# Designing a nanobody against a phage tail assembly chaperone

Our target was a phage tail assembly chaperone from Pseudacidovorax. Its site was mostly helical, with some loop residues, and mixed hydrophobic side chains with polar and charged ones.

Target sequence: MAKFRLKAAPTFDAAVKIPLPGGEVGEIVFTFRHRTKAELDAFMARLQTLTDPEAILEMASGWDLEEPFTIENVVVLLDNHYAAPRQVVDVYVSQLFQAKEKNSASSPLH

Starting nanobody: QVQLVESGGGLVQAEGSLRLSCLVSGDISGAYEMGWYRQAPGKQREFVARIFLESYIQYADSVRGRFTISKDNSKKTLYLQMGSLQPEDTAVYYCRLRSGGDYWGQGTQVTVSS

Every structure and every change in binding here came from computational prediction, with nothing measured at the bench. Residues were numbered sequentially along each chain, without an antibody numbering scheme. Each candidate was made from the incumbent, the best design up to that point.

1. With Gly30Asn/Arg50Phe/Phe52Leu, predicted binding improved greatly. In CDR2, Arg50 had touched target Met44 and hydrogen-bonded to its backbone, whereas Phe50 lay against both Met44 and Gln48. The smaller Leu52 kept target Met44 and Val89 but let go of Leu47 and Val93. In CDR1, Asn30 traded backbone hydrogen bonds with target Tyr82 and Arg86 for contact with Ala83. The binder shifted, and its Tyr37 and Tyr56 gained hydrogen bonds to target Gln48 and Asp41, respectively. All three substitutions were carried forward, though this comparison could not divide the credit.

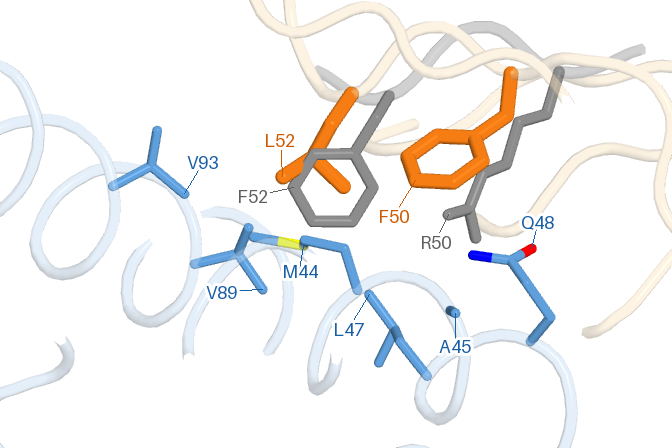
Phe52Leu and Arg50Phe, with old side chains gray and new ones orange, beside target Met44, Gln48 and Val89 in blue. Throughout, dashed lines are the polar contacts of just the one model drawn; the text follows the consensus of the predictions, so the two can differ.

2. Put simply, Asn30Tyr/Arg96Met was predicted to make the binder hold far less tightly. Asn30 had rested on target Ala83, and Arg96 in CDR3 had hydrogen-bonded to the backbone of target Gln48. A methionine side chain cannot donate that bond, which was one possible cause, but the candidate could not be placed reliably.

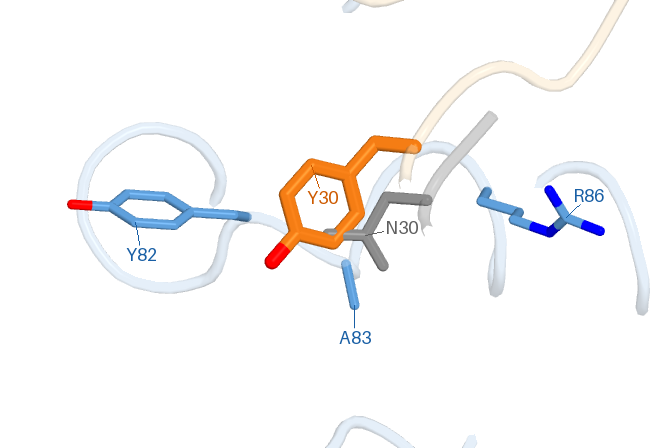
Asn30Tyr near target Tyr82, Ala83 and Arg86.

3. Given Asn30Thr/Tyr56Met/Arg98Leu, expected binding was sharply diminished. In the incumbent, Tyr56 hydrogen-bonded to target Asp41, while Arg98 formed a salt bridge with target Asp52 and bonded to the backbone of target Leu47 and Leu50. No dependable pose emerged, but nonpolar replacements presumably could not supply those interactions.

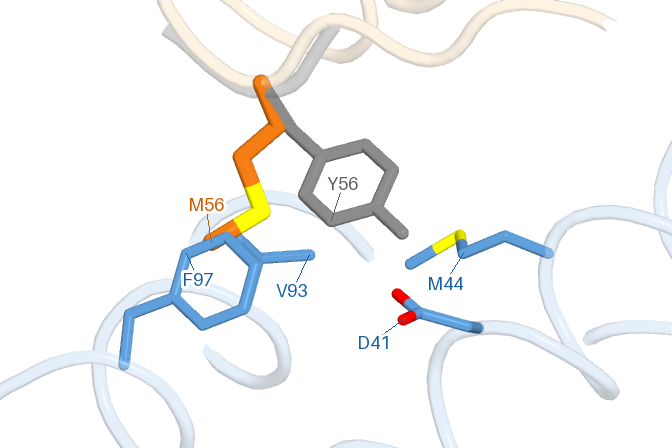
Tyr56Met, laid onto the incumbent's pose, near target Asp41, Met44 and Phe97.

4. Next came Tyr32Gln/Leu53Ser/Tyr56Lys, modelled as binding far more weakly than the incumbent. Tyr32 had bonded to target Asp52 and nestled against Pro85, Arg86 and Val89. Leu53 had covered target Val89 and Asp90, and Tyr56 target Met44 and Phe97. Polar replacements plausibly stripped away too much packing, although the new arrangement was uncertain.

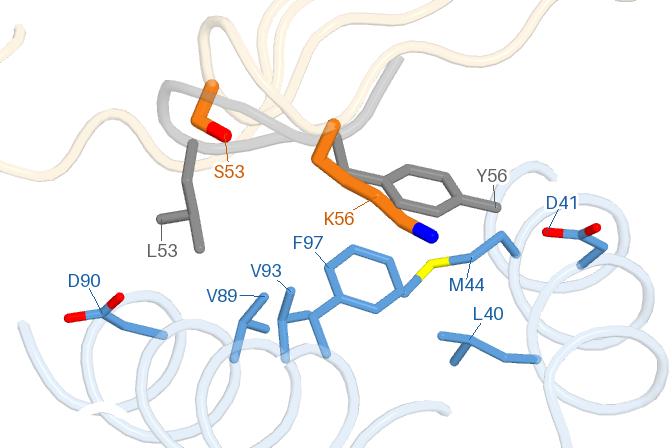
Tyr56Lys and Leu53Ser, laid onto the incumbent's pose, near target Asp41, Met44, Val89 and Asp90.

5. With Tyr56Lys alone, predicted binding worsened. Lysine still lay against target Met44 and Phe97, but the hydrogen bond to Asp41 disappeared. Tyrosine apparently suited this spot by offering both a ring for packing and a hydroxyl for the acid.

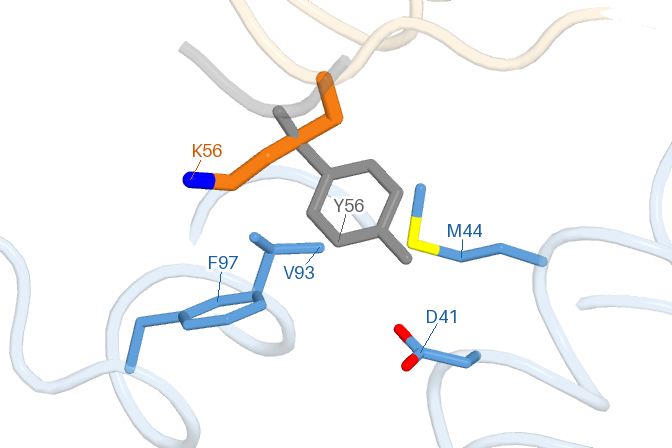
Tyr56Lys beside target Asp41, Met44 and Phe97.

6. Ser99Gly was predicted to make the binder stick more tightly, and it was kept. Neither residue at this CDR3 position made lasting contact with the target, though binder Leu53 gained contact with target Arg86. Glycine may have eased the loop's conformation, but the contacts offered no clear explanation.

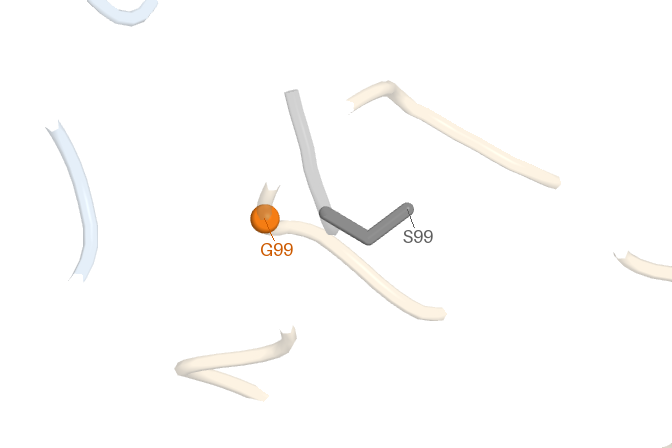
Ser99Gly, with no target residue near enough to be drawn.

7. Given Ile28Thr/Ser55Trp, expected binding improved, and both substitutions joined the incumbent. Ser55 had only grazed target Lys102, whereas the broad tryptophan ring lay on target Val93 and Phe97. Binder position 28 had no persistent contact before or after. Covering that hydrophobic patch seemed the likelier explanation, but neither substitution was tested alone.

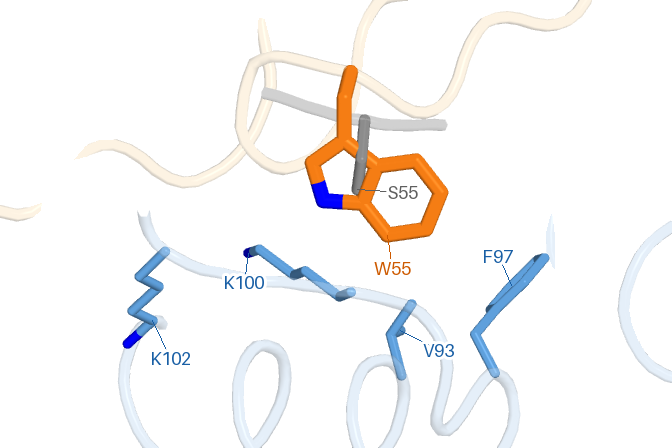
Ser55Trp beside target Val93, Phe97 and Lys102.

8. We then evaluated Asn30His/Phe50His/Leu52Tyr, whose computed binding was far weaker than the incumbent's. His30 added contact with target Tyr82, and Tyr52 reached target Leu47 and the Met44 backbone. However, His50 gave up phenylalanine's packing, and binder Glu33 lost its hydrogen bond to target Gln48. The new contacts apparently could not compensate.

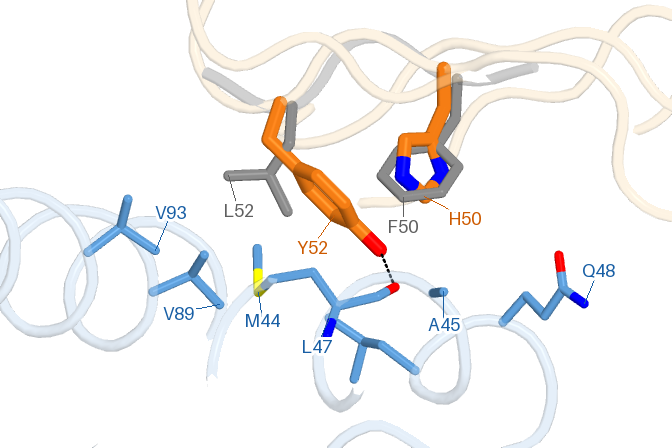
Leu52Tyr and Phe50His near target Met44, Leu47 and Gln48.

9. With Phe50Arg/Trp55Gly, predicted binding worsened greatly. Arg50 bonded to the backbone of target Met44, but the ring's packing against Met44 and Gln48 vanished, and Gly55 had no side chain to offer target Val93 and Phe97. The binder shifted, perhaps because two aromatic supports had gone together.

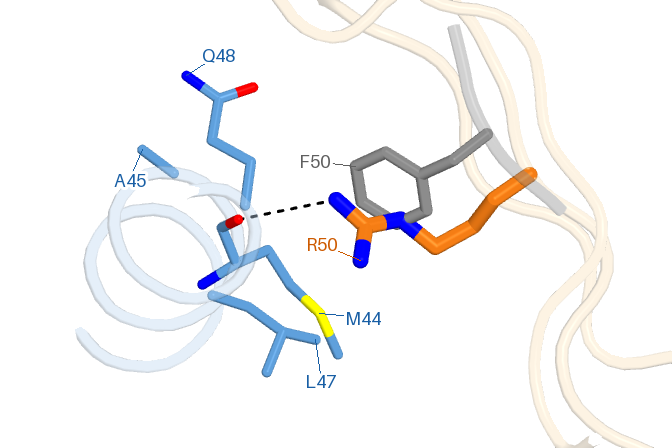
Phe50Arg beside target Met44, Ala45 and Gln48.

10. Ser29Ile/Phe50Arg/Leu53Gly made the modelled grip much looser. Binder position 29 merely brushed target Arg86 either way. Arg50 again exchanged packing for a backbone hydrogen bond, while Gly53 surrendered leucine's close fit against target Val89, Asp90 and Val93. A salt bridge between binder Glu54 and target Arg86 returned without rescuing the candidate.

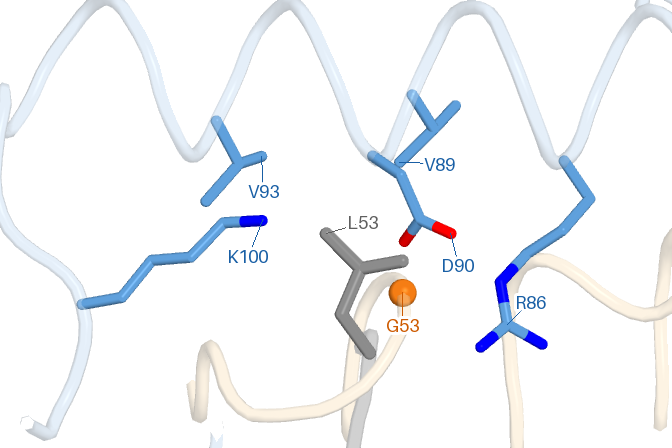
Leu53Gly near target Val89, Asp90 and Val93.

11. Given Phe50Arg alone, expected binding was greatly diminished, so this reversal needed no help to do harm. Arginine bonded to the backbone of target Met44 but lost the ring's contacts with Met44 and Gln48. Binder Glu33 and Tyr37 also lost their hydrogen bonds to Gln48, and binder Phe47 left target Ala45. This suggested that Phe50 both packed well and let its neighbors settle around that glutamine.

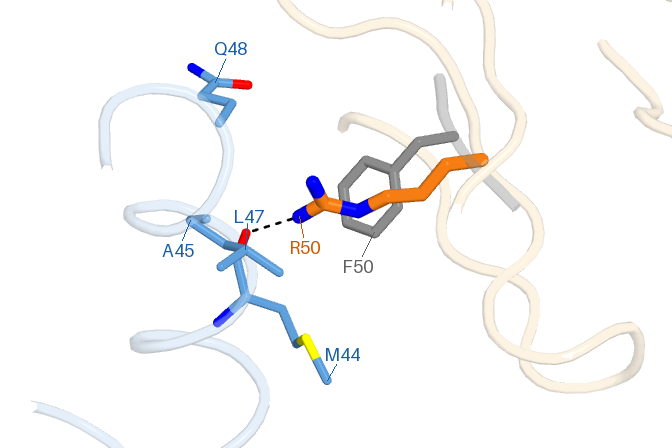
Phe50Arg with target Met44, Ala45, Leu47 and Gln48.

12. We turned to Leu53Ile, which was predicted to bind more weakly than the incumbent. Isoleucine retained target Val89 and Asp90 but missed Val93. Since the two side chains differ only in where they branch, shape seemed to matter here beyond hydrophobicity.

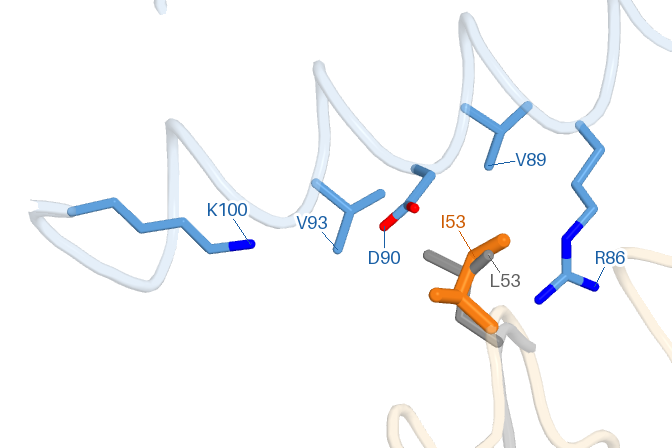
Leu53Ile beside target Val89, Asp90 and Val93.

13. With Tyr56Lys, retried on the newer incumbent, computed binding worsened greatly. This time lysine formed a salt bridge with target Asp41 and kept Met44, but lost Phe97. In neither setting did it reproduce everything tyrosine did, and pairing opposite charges was apparently not enough.

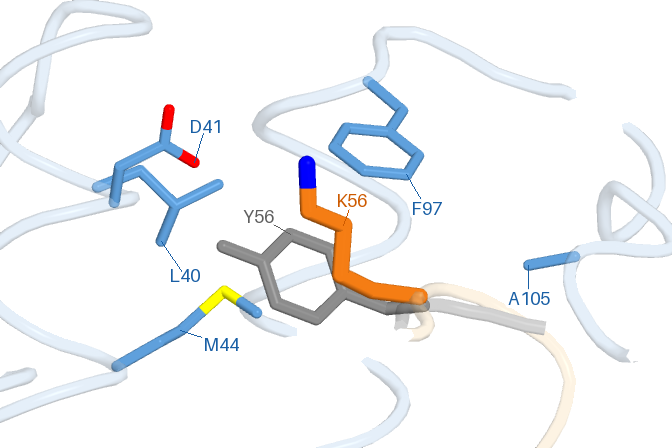
Tyr56Lys near target Leu40, Asp41, Met44 and Phe97.

14. In short, Tyr32Asp/Phe50Leu/Arg98Lys was expected to make the binder stick far less tightly. With no trustworthy pose, we could only reason from the old contacts. Two packing rings were removed, Asp32 would bring a negative charge near target Asp52, and lysine would struggle to match arginine's simultaneous bonds to that acid and the target backbone.

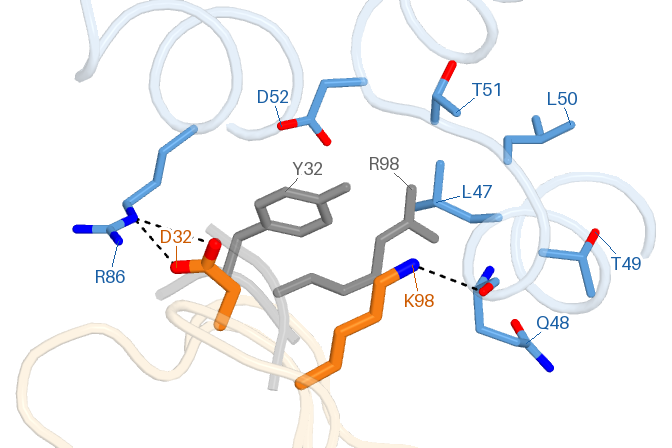
Arg98Lys and Tyr32Asp near target Leu47, Leu50, Asp52 and Arg86.

15. Given Tyr32Phe/Leu53Tyr, predicted binding fell steeply. Phe32 preserved the ring's packing but, lacking a hydroxyl, lost the hydrogen bond to target Asp52. The bulkier Tyr53 kept target Asp90 while losing Val89 and Val93. Either substitution, or both, could have been responsible.

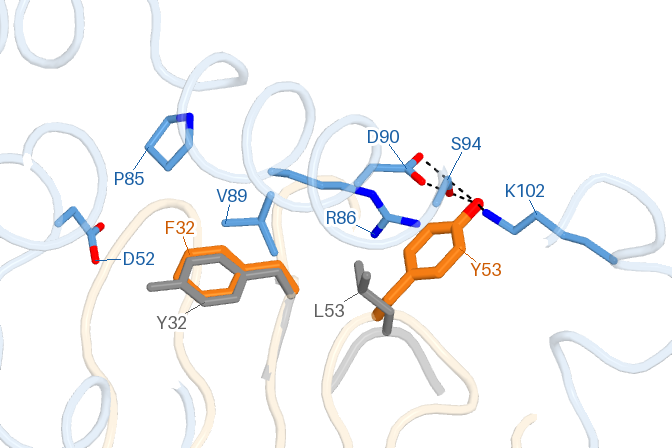
Tyr32Phe and Leu53Tyr beside target Asp52, Pro85, Val89 and Asp90.

16. We evaluated Ser29Arg/Tyr56Phe, and its modelled binding was much weaker than the incumbent's. Arg29, like serine, only skimmed target Arg86. Phe56 stayed against target Met44 and Phe97 but could not bond to Asp41, and binder Glu33 lost its bond to target Gln48. The missing hydroxyl was a plausible cause, though Arg29 could not be excluded.

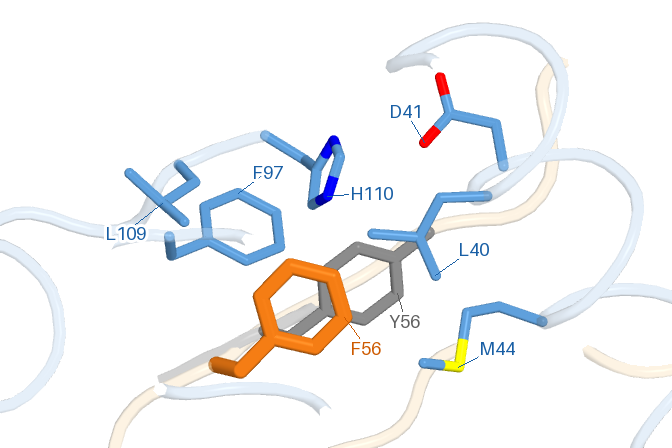
Tyr56Phe beside target Asp41, Met44 and Phe97.

The best design overall was candidate 7, which carried Ile28Thr/Gly30Asn/Arg50Phe/Phe52Leu/Ser55Trp/Ser99Gly. It had a confidently modelled interface and was predicted to bind far better than the starting nanobody.

Final sequence: QVQLVESGGGLVQAEGSLRLSCLVSGDTSNAYEMGWYRQAPGKQREFVAFILLEWYIQYADSVRGRFTISKDNSKKTLYLQMGSLQPEDTAVYYCRLRGGGDYWGQGTQVTVSS

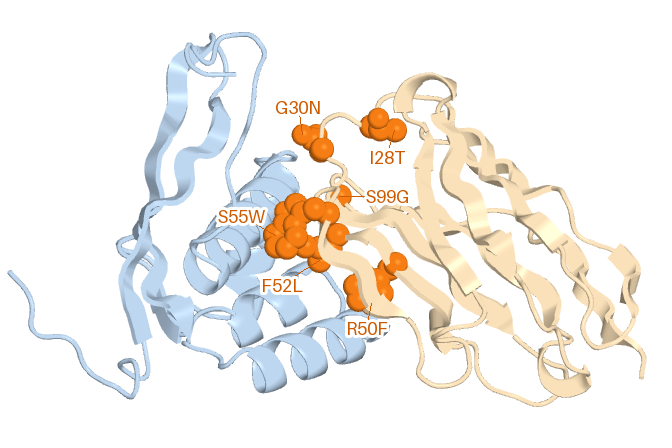
The final complex, with the target pale blue, the binder pale orange and the substituted side chains as orange spheres.

So what did this target want from a binder? Against its helices, the predictions favored a well-fitted hydrophobic CDR2: Phe50 on target Met44 and Gln48, Leu53 across target Val89 and Val93, and probably Trp55 on target Val93 and Phe97. They also favored glycine at binder position 99, although it made no steady contact.

Where an acid bordered the packing surface, the predictions favored tyrosine, with binder Tyr56 bonding to target Asp41 and binder Tyr32 to target Asp52. In CDR3, they favored keeping Arg96 and Arg98 for their bonds to the target backbone and for Arg98's salt bridge to Asp52. The evidence for Tyr32, Trp55 and both arginines came only from combined substitutions.

The clearest things to avoid were arginine at binder position 50, isoleucine at 53 and lysine at 56. Against this site, a new hydrogen bond or salt bridge was not predicted to repay the loss of a well-seated aromatic ring.